A lysine stood out from a helix at the binding site, with a glutamate one turn along and the exposed edge of a β-strand close by. The target was a cytidyltransferase-like domain-containing protein from Candidatus Uhrbacteria, and the binder was a 64-residue minibinder. Every structure here, and every gain, loss or lack of effect, was a computational estimate rather than a measurement.

Target sequence: MTRRVLIFGTFDGFDAGHQFVIAEAAKKGSDLVVAVARDTHVQTLKKKNPKNTQEVRAKRVSEDPHVSQVVLSDETLGTYQILDEINPDVIALGFDQDALKTDITQWMHMHNRSIPIETLSYFPE

Starting binder: MRVLYQARIFEIDGHRYRVVLRNDGDRWRLVEIFFEDGGRRYELSYPADVVDEREIEQAVAALR

Here is the predicted structure of the unmutated complex.
């Protein structure tokens, strides 16, 4: 049975923490979709440019054997069109993504959507 | 189109391989083949107007 998992992240510099998050998300389903943050959103939220462009970051994510698809996040923050386009069975979020969890939950409530959200394990050093 | 990459896993003669397709805006291209049992990776640029298992298998067979 194929279960589609959606995760979100910047994935800049692609390190062991990124690998751990992807591996943990893959345990929740075999169809893992990774949404890579757009360059403009990283600049808006973090007030700095990412080290790598969204195209470079997406390519690096695509090389991880657990990954089924790499997509870019929505062009406009907070719209969550990605949820209708990807139609995941579960959304997996890191323990440090509480703001995103809140925003997605509110959006789903307002739009009569109900996709389970599961928290990913904390990356041990 | 929002989807930039998709990956598929195939098995030929008991050997698993992973192929990666990239969306170039108007078509898909086969850009990587990874043979899991040997750890070999090939970077390519093969047009794939339709993601067809037969075409992917032919490309893999040419590399084995």
């Amino acid at each position: 049975m194929t279960r589609r998992v959606l995760i979100f992240g910047t994935f800049d510099g692609f390190d062991a923490g990124h690998q751990f998050v992807i591996a943990e998300a893959a345990k929740k389903g075999s169809d893992l979709v990774v949404a890579v943050a757009r360059d403009t959103h990283v600049q808006t939220l973090k007030k700095k440019n990412p080290k790598n462009t969204q195209e470079v970051r997406a390519k690096r994510v695509s090389e991880d054997p657990h990954v089924s698809q790499v997509v870019l996040s929505d062009e406009t923050l907070g719209t969550y069109q990605i949820l209708d386009e990807i139609n995941p069975d579960v959304i997996a979020l890191g323990f440090d993504q509480d703001a995103l969890k809140t925003d997605i939950t509110q959006w789903m409530h307002m739009h009569n959507r109900s996709i389970p959200i599961e928290t990913l394990s904390y990356f041990p050093e | 189109m929002r989807v930039l990459y998709q990956a598929r896993i195939f098995e030929i003669d008991g050997h698993r391989y992973r192929v990666v397709l990239r969306n170039d805006g108007d078509r898909w291209r086969l850009v990587e083949i990874f043979f899991e049992d040997g750890g070999r990776r090939y970077e390519l640029s093969y047009p794939a107007d339709v993601v067809d298992e037969r075409e992917i298998e032919q490309a893999v067979a040419a590399l084995r």

The lysine and glutamate were the target's K59 and E63. In the starting model, the binder's first strand paired with the target's, L4 and Y5 making backbone hydrogen bonds to V70, and A7 to S68. Binder R18 reached the end of the helix, and binder E32 and E43 lay near the like-charged E63. Mutations below are all in the binder, and each variant was compared with the baseline, the best design up to that point.

The variant R18Y/E43A was predicted to bind far more weakly, and no reliable complex could be modelled. R18 had donated hydrogen bonds to the backbone of target S62, D64 and V67 while resting against P65. Arginine suits the end of a helix, where carbonyls lack partners, and tyrosine cannot reach several at once. That loss was a plausible cause, although E43 changed too. The starting design remained the baseline.

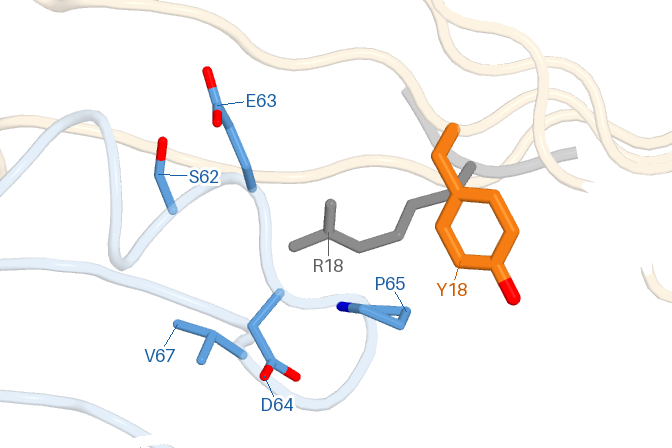
R18Y beside target S62, E63, D64, P65 and V67, with the old side chain in gray, the new one in orange and target residues in blue. In every panel, a dashed line is a polar contact in that particular model; the text follows the consensus of the predictions, so the two can differ.

Y5L sharply reduced predicted binding. The tyrosine had lain against target A58, K59, S62 and V70, bridging helix and strand, and with leucine the binder had no dependable placement. A shorter, branched side chain probably could not cover this patch as a flat ring did.

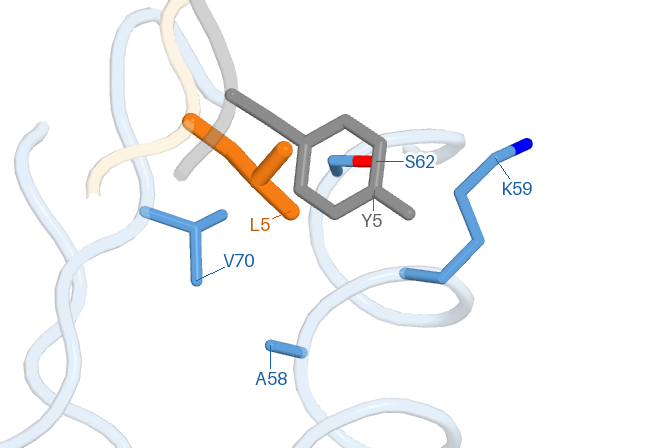
Y5L with target A58, K59, S62 and V70.

With V20I, predicted affinity increased. The valine, on the binder's second strand, had only grazed target S62, whereas isoleucine, one carbon larger, settled against it. Binder E32 also gained a salt bridge to K59, and both E32 and F34 came to rest on E63. Filling a small gap seemed to seat the sheet better against the helix, and this variant became the baseline.

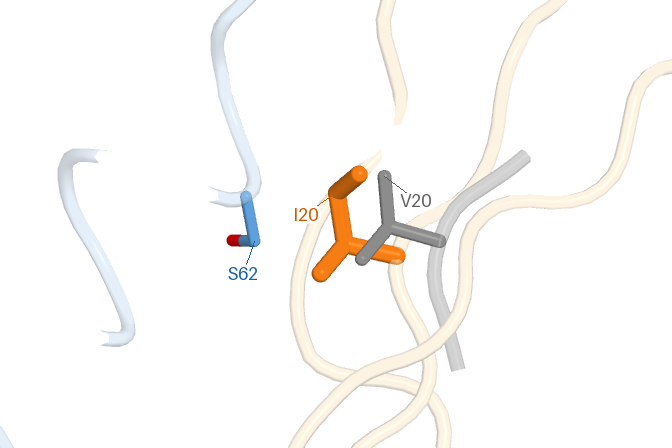
V20I next to target S62.

Y5F left predicted binding essentially unchanged. Phenylalanine kept the contacts with target A58, K59, S62 and V70, along with the backbone pairing, which suggested that the ring mattered and the hydroxyl was dispensable. Binder R41 moved away from the like-charged K59, to no evident benefit. The baseline kept its tyrosine.

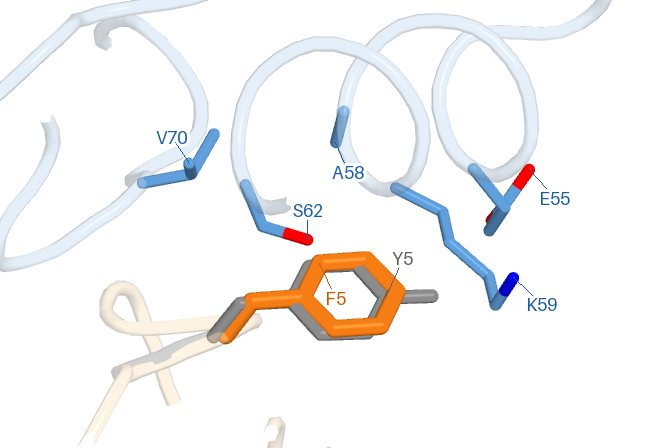
Y5F among target E55, A58, K59, S62 and V70.

The combination Y5F/Q6I/E32T/E57R was predicted to strengthen binding. On the third strand, E32 had been attracted to target K59 but sat near the negative E63. Threonine offered K59 a hydrogen bond without that conflict. F5 preserved the ring's contacts, I6 skimmed target S68 and Q69 as glutamine had, and position 57, in the binder's helix, stayed clear of the target. Elsewhere, binder A7 closed against S68, while E43 came near E63. Relief of repulsion at position 32 was an appealing explanation, but it was not tested alone. All four mutations entered the baseline.

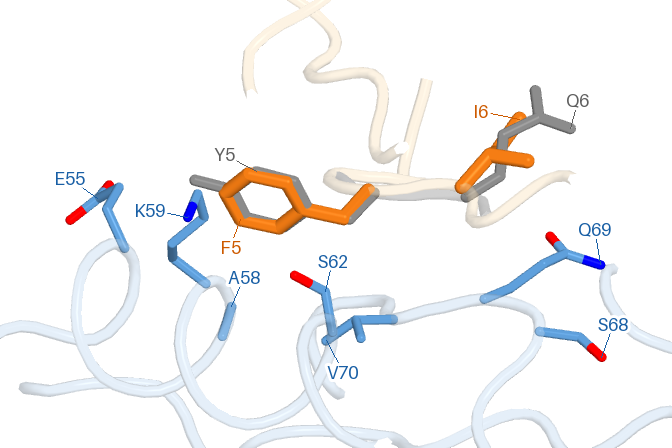
Y5F and Q6I with target E55, A58, K59, S62, S68, Q69 and V70.

E43H was predicted to be harmful. In the baseline, this fourth-strand glutamate formed a salt bridge with target K59, and the mostly uncharged histidine made only glancing contact with the lysine. Binder A7 also lost its packing against S68, though V3 picked up Q69. The salt bridge was apparently worth more than the cost of lying near E63, and E43 stayed.

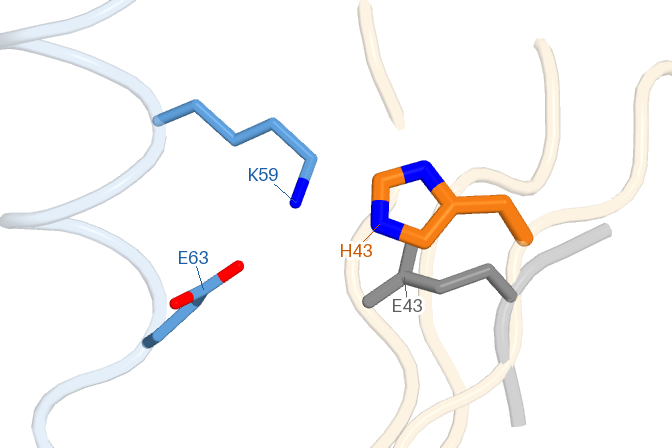
E43H near target K59 and E63.

Predicted binding improved with A48I. Neither side chain at this loop position made lasting contact with the target, and the only interface gain was elsewhere, where binder I6 now leaned on target Q69. An effect through the binder's own fold was possible, but the contacts did not establish one. I48 was carried forward.

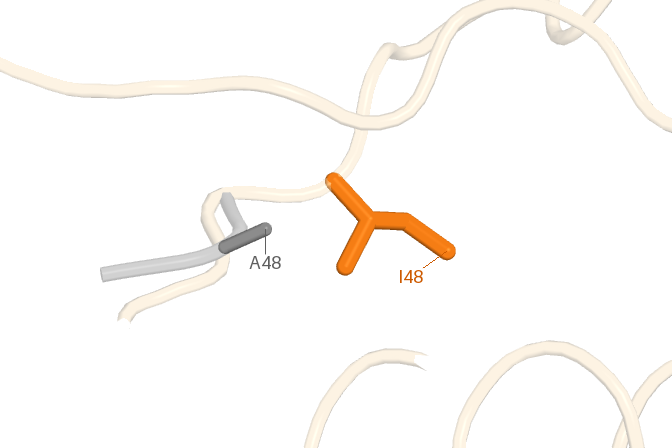
A48I, with the old binder laid onto the new pose and no target residue close enough to be drawn.

L4Q/F5Y/F34G/R41N was predicted to weaken binding greatly. Binder L4 had paired with target V70 and packed against L72, but glutamine instead hydrogen-bonded to Q69 and touched V71. The backbone bond to L72 passed from binder R2 to V3, suggesting that the strand had slipped. Glycine, a poor strand former, gave up the contact of F34 with target E63, and asparagine lost the salt bridge that R41 had made to the same residue. Y5 kept the ring's contacts and had been equivalent earlier, so the other three mutations were the likelier culprits. None was retained.

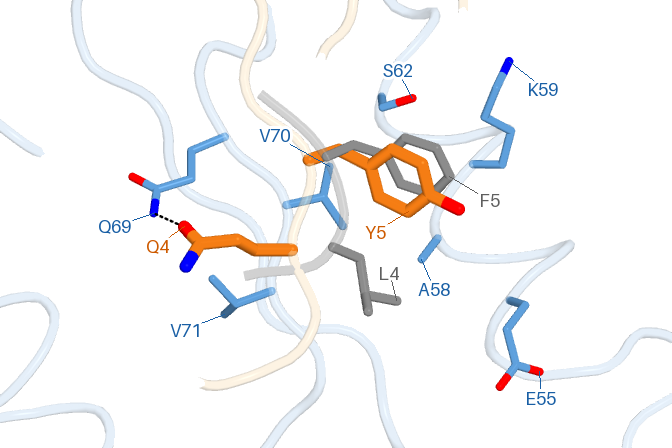
F5Y and L4Q with target E55, A58, K59, S62, Q69, V70 and V71.

Predicted affinity decreased with V31E. A glutamate near target K59 might have seemed attractive, yet although it made closer contact than the valine had, it formed no salt bridge. Meanwhile binder R2 lost its backbone bond to L72 and its packing against D74. Replacing a good strand former may have disturbed the sheet, so the baseline kept V31.

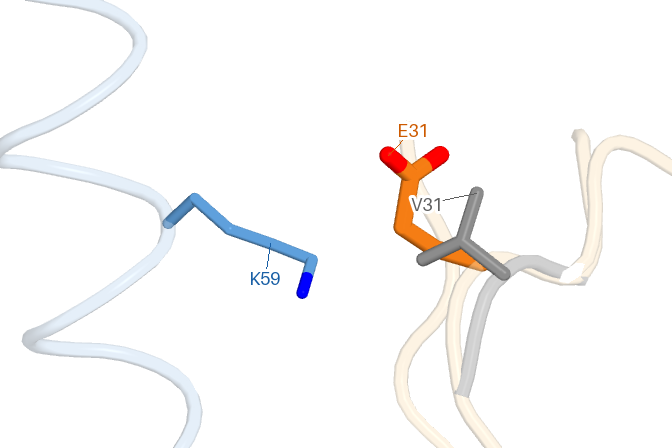
V31E beside target K59.

F5M was predicted to bind more weakly than the baseline. Methionine reached the same target residues, A58, K59, S62 and V70, and kept the backbone pairing, although binder I6 lost its hold on Q69. Touching the same residues did not guarantee an equal fit: a flexible chain probably covered them less well than a rigid ring, in keeping with the leucine result.

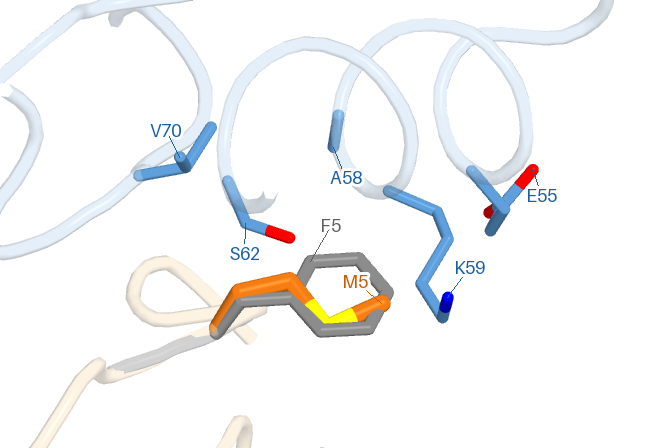
F5M among target E55, A58, K59, S62 and V70.

V3W also reduced predicted binding. The valine, just ahead of the binder's first strand, had fitted against target V71, while the much larger tryptophan merely brushed V70 and V71. There appeared to be no pocket to receive the extra bulk, and the mutation was dropped.

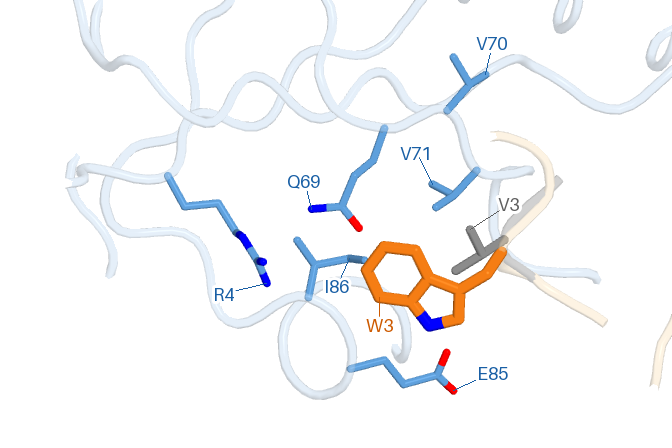
V3W with target R4, Q69, V70, V71, E85 and I86.

For R2K/R18M, predicted affinity fell steeply. By this stage binder R2 formed salt bridges with target D74 and E85, lay against V71 and I82, and hydrogen-bonded to the backbone of L72. Lysine had the same charge but kept only faint contact with V71 and L72, perhaps because it lacked arginine's broad, forked head. M18 rested on target E63 and P65, but its side chain could not donate the hydrogen bonds that R18 had made to S62, D64 and V67. With both ends of the interface altered, the loss could not be divided between them, and both arginines stayed.

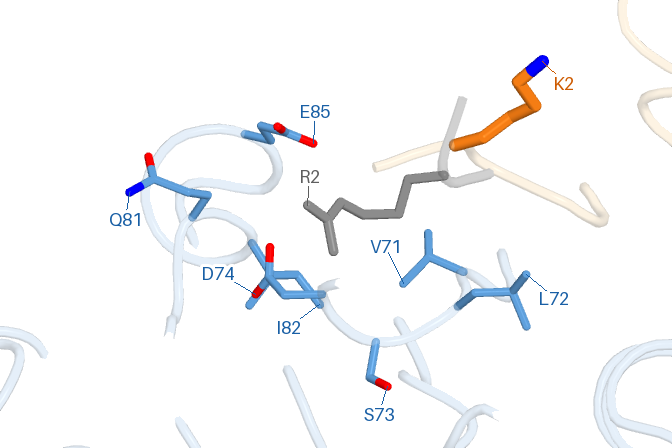
R2K with target V71, L72, S73, D74, Q81, I82 and E85.

F5I/R18Y was predicted to be very harmful, and it yielded no trustworthy binding pose. It removed the ring between the target's helix and strand together with the arginine that bonded to the backbone around P65. Either loss might have been enough, given the earlier variants at these positions.

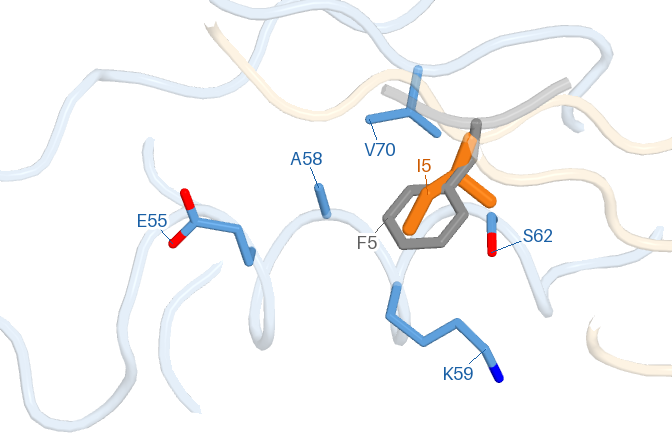
F5I, with the variant laid onto the earlier design's pose, beside target E55, A58, K59, S62 and V70.

The pair G38E/V51A was predicted to bind more tightly. Both positions lay in binder loops and had no persistent contact with the target before or after, so the interface offered no explanation, and neither mutation could be credited separately. Both joined the baseline.

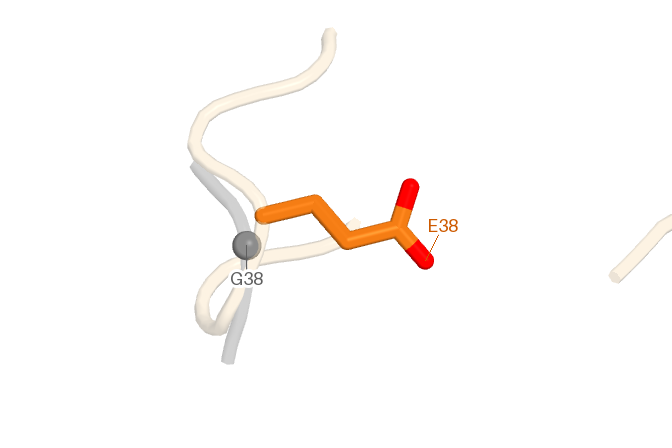
G38E, with no target residue near enough to be drawn.

F5M/I20M/F34V/E43N greatly reduced predicted binding, leaving the binder's position uncertain. All four original residues had faced the target's helix: F5 against A58, K59 and S62, I20 against S62, F34 against E63, and E43 in a salt bridge with K59. F5M had been unfavorable alone, as had another replacement of E43, so several losses probably added up. The baseline stood.

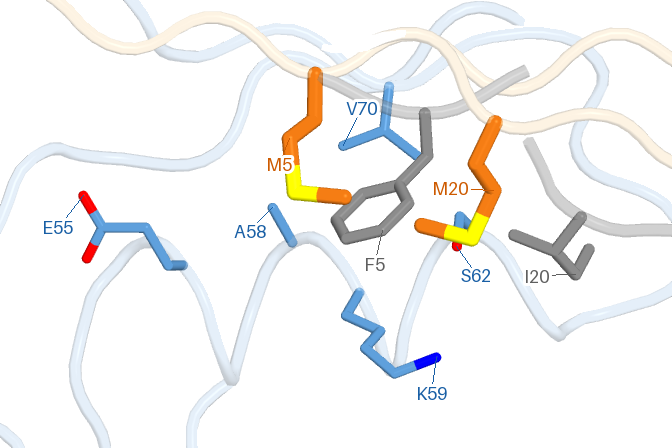
F5M and I20M with target E55, A58, K59, S62 and V70.

R2K/L4V/A7L/V31F was predicted to weaken binding severely, and it gave no credible complex. The first three mutations lay along the pairing segment, where R2 had held target D74 and E85, L4 had covered L72, and A7 had bonded to S68. V31 had only skirted K59. Lost reach at positions 2 and 4, or crowding at 7 and 31, could have contributed, but no single cause could be identified.

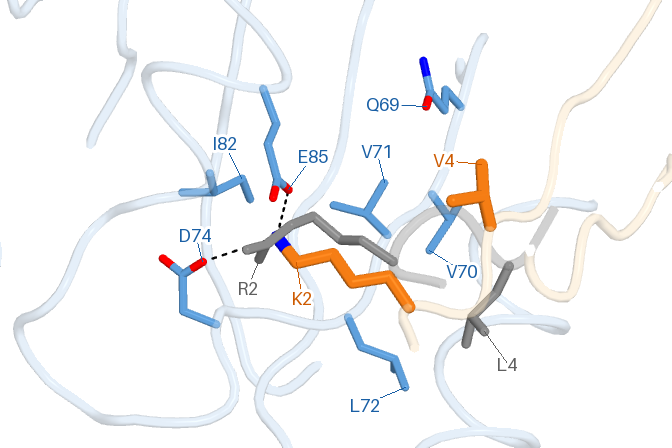
R2K and L4V with target Q69, V70, V71, L72, D74, I82 and E85.

The best design overall was therefore the G38E/V51A baseline, which carried Y5F/Q6I/V20I/E32T/G38E/A48I/V51A/E57R relative to the start. It was predicted to bind far more tightly than the starting binder, with a confidently modelled interface.

Final binder: MRVLFIARIFEIDGHRYRVILRNDGDRWRLVTIFFEDEGRRYELSYPIDVADEREIRQAVAALR

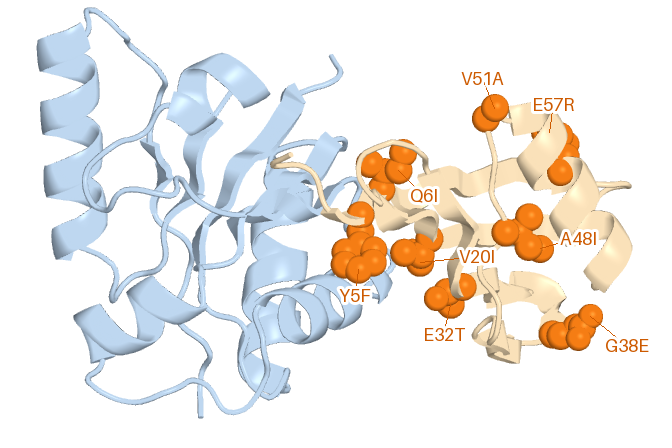
The whole final complex, with the target in pale blue, the binder in pale orange and side chains that differ from the start as orange spheres.

For this target, the predictions favored a binder strand paired with the backbone at S68, V70 and L72, with a compact valine at binder position 3, leucine at 4 and an aromatic ring at 5. They favored arginine at each end of the interface, R2 for target D74 and E85 and R18 for the backbone from S62 to V67, although neither was ever mutated alone. Against the target's helix, the preferred set was binder I20 on S62, T32 and E43 for K59, and F34 and R41 for E63, with single mutations supporting I20 and E43. Predicted binding suffered with non-aromatic side chains at position 5, tryptophan at 3, glutamate at 31 and histidine at 43, and in every variant that gave up R2 or R18.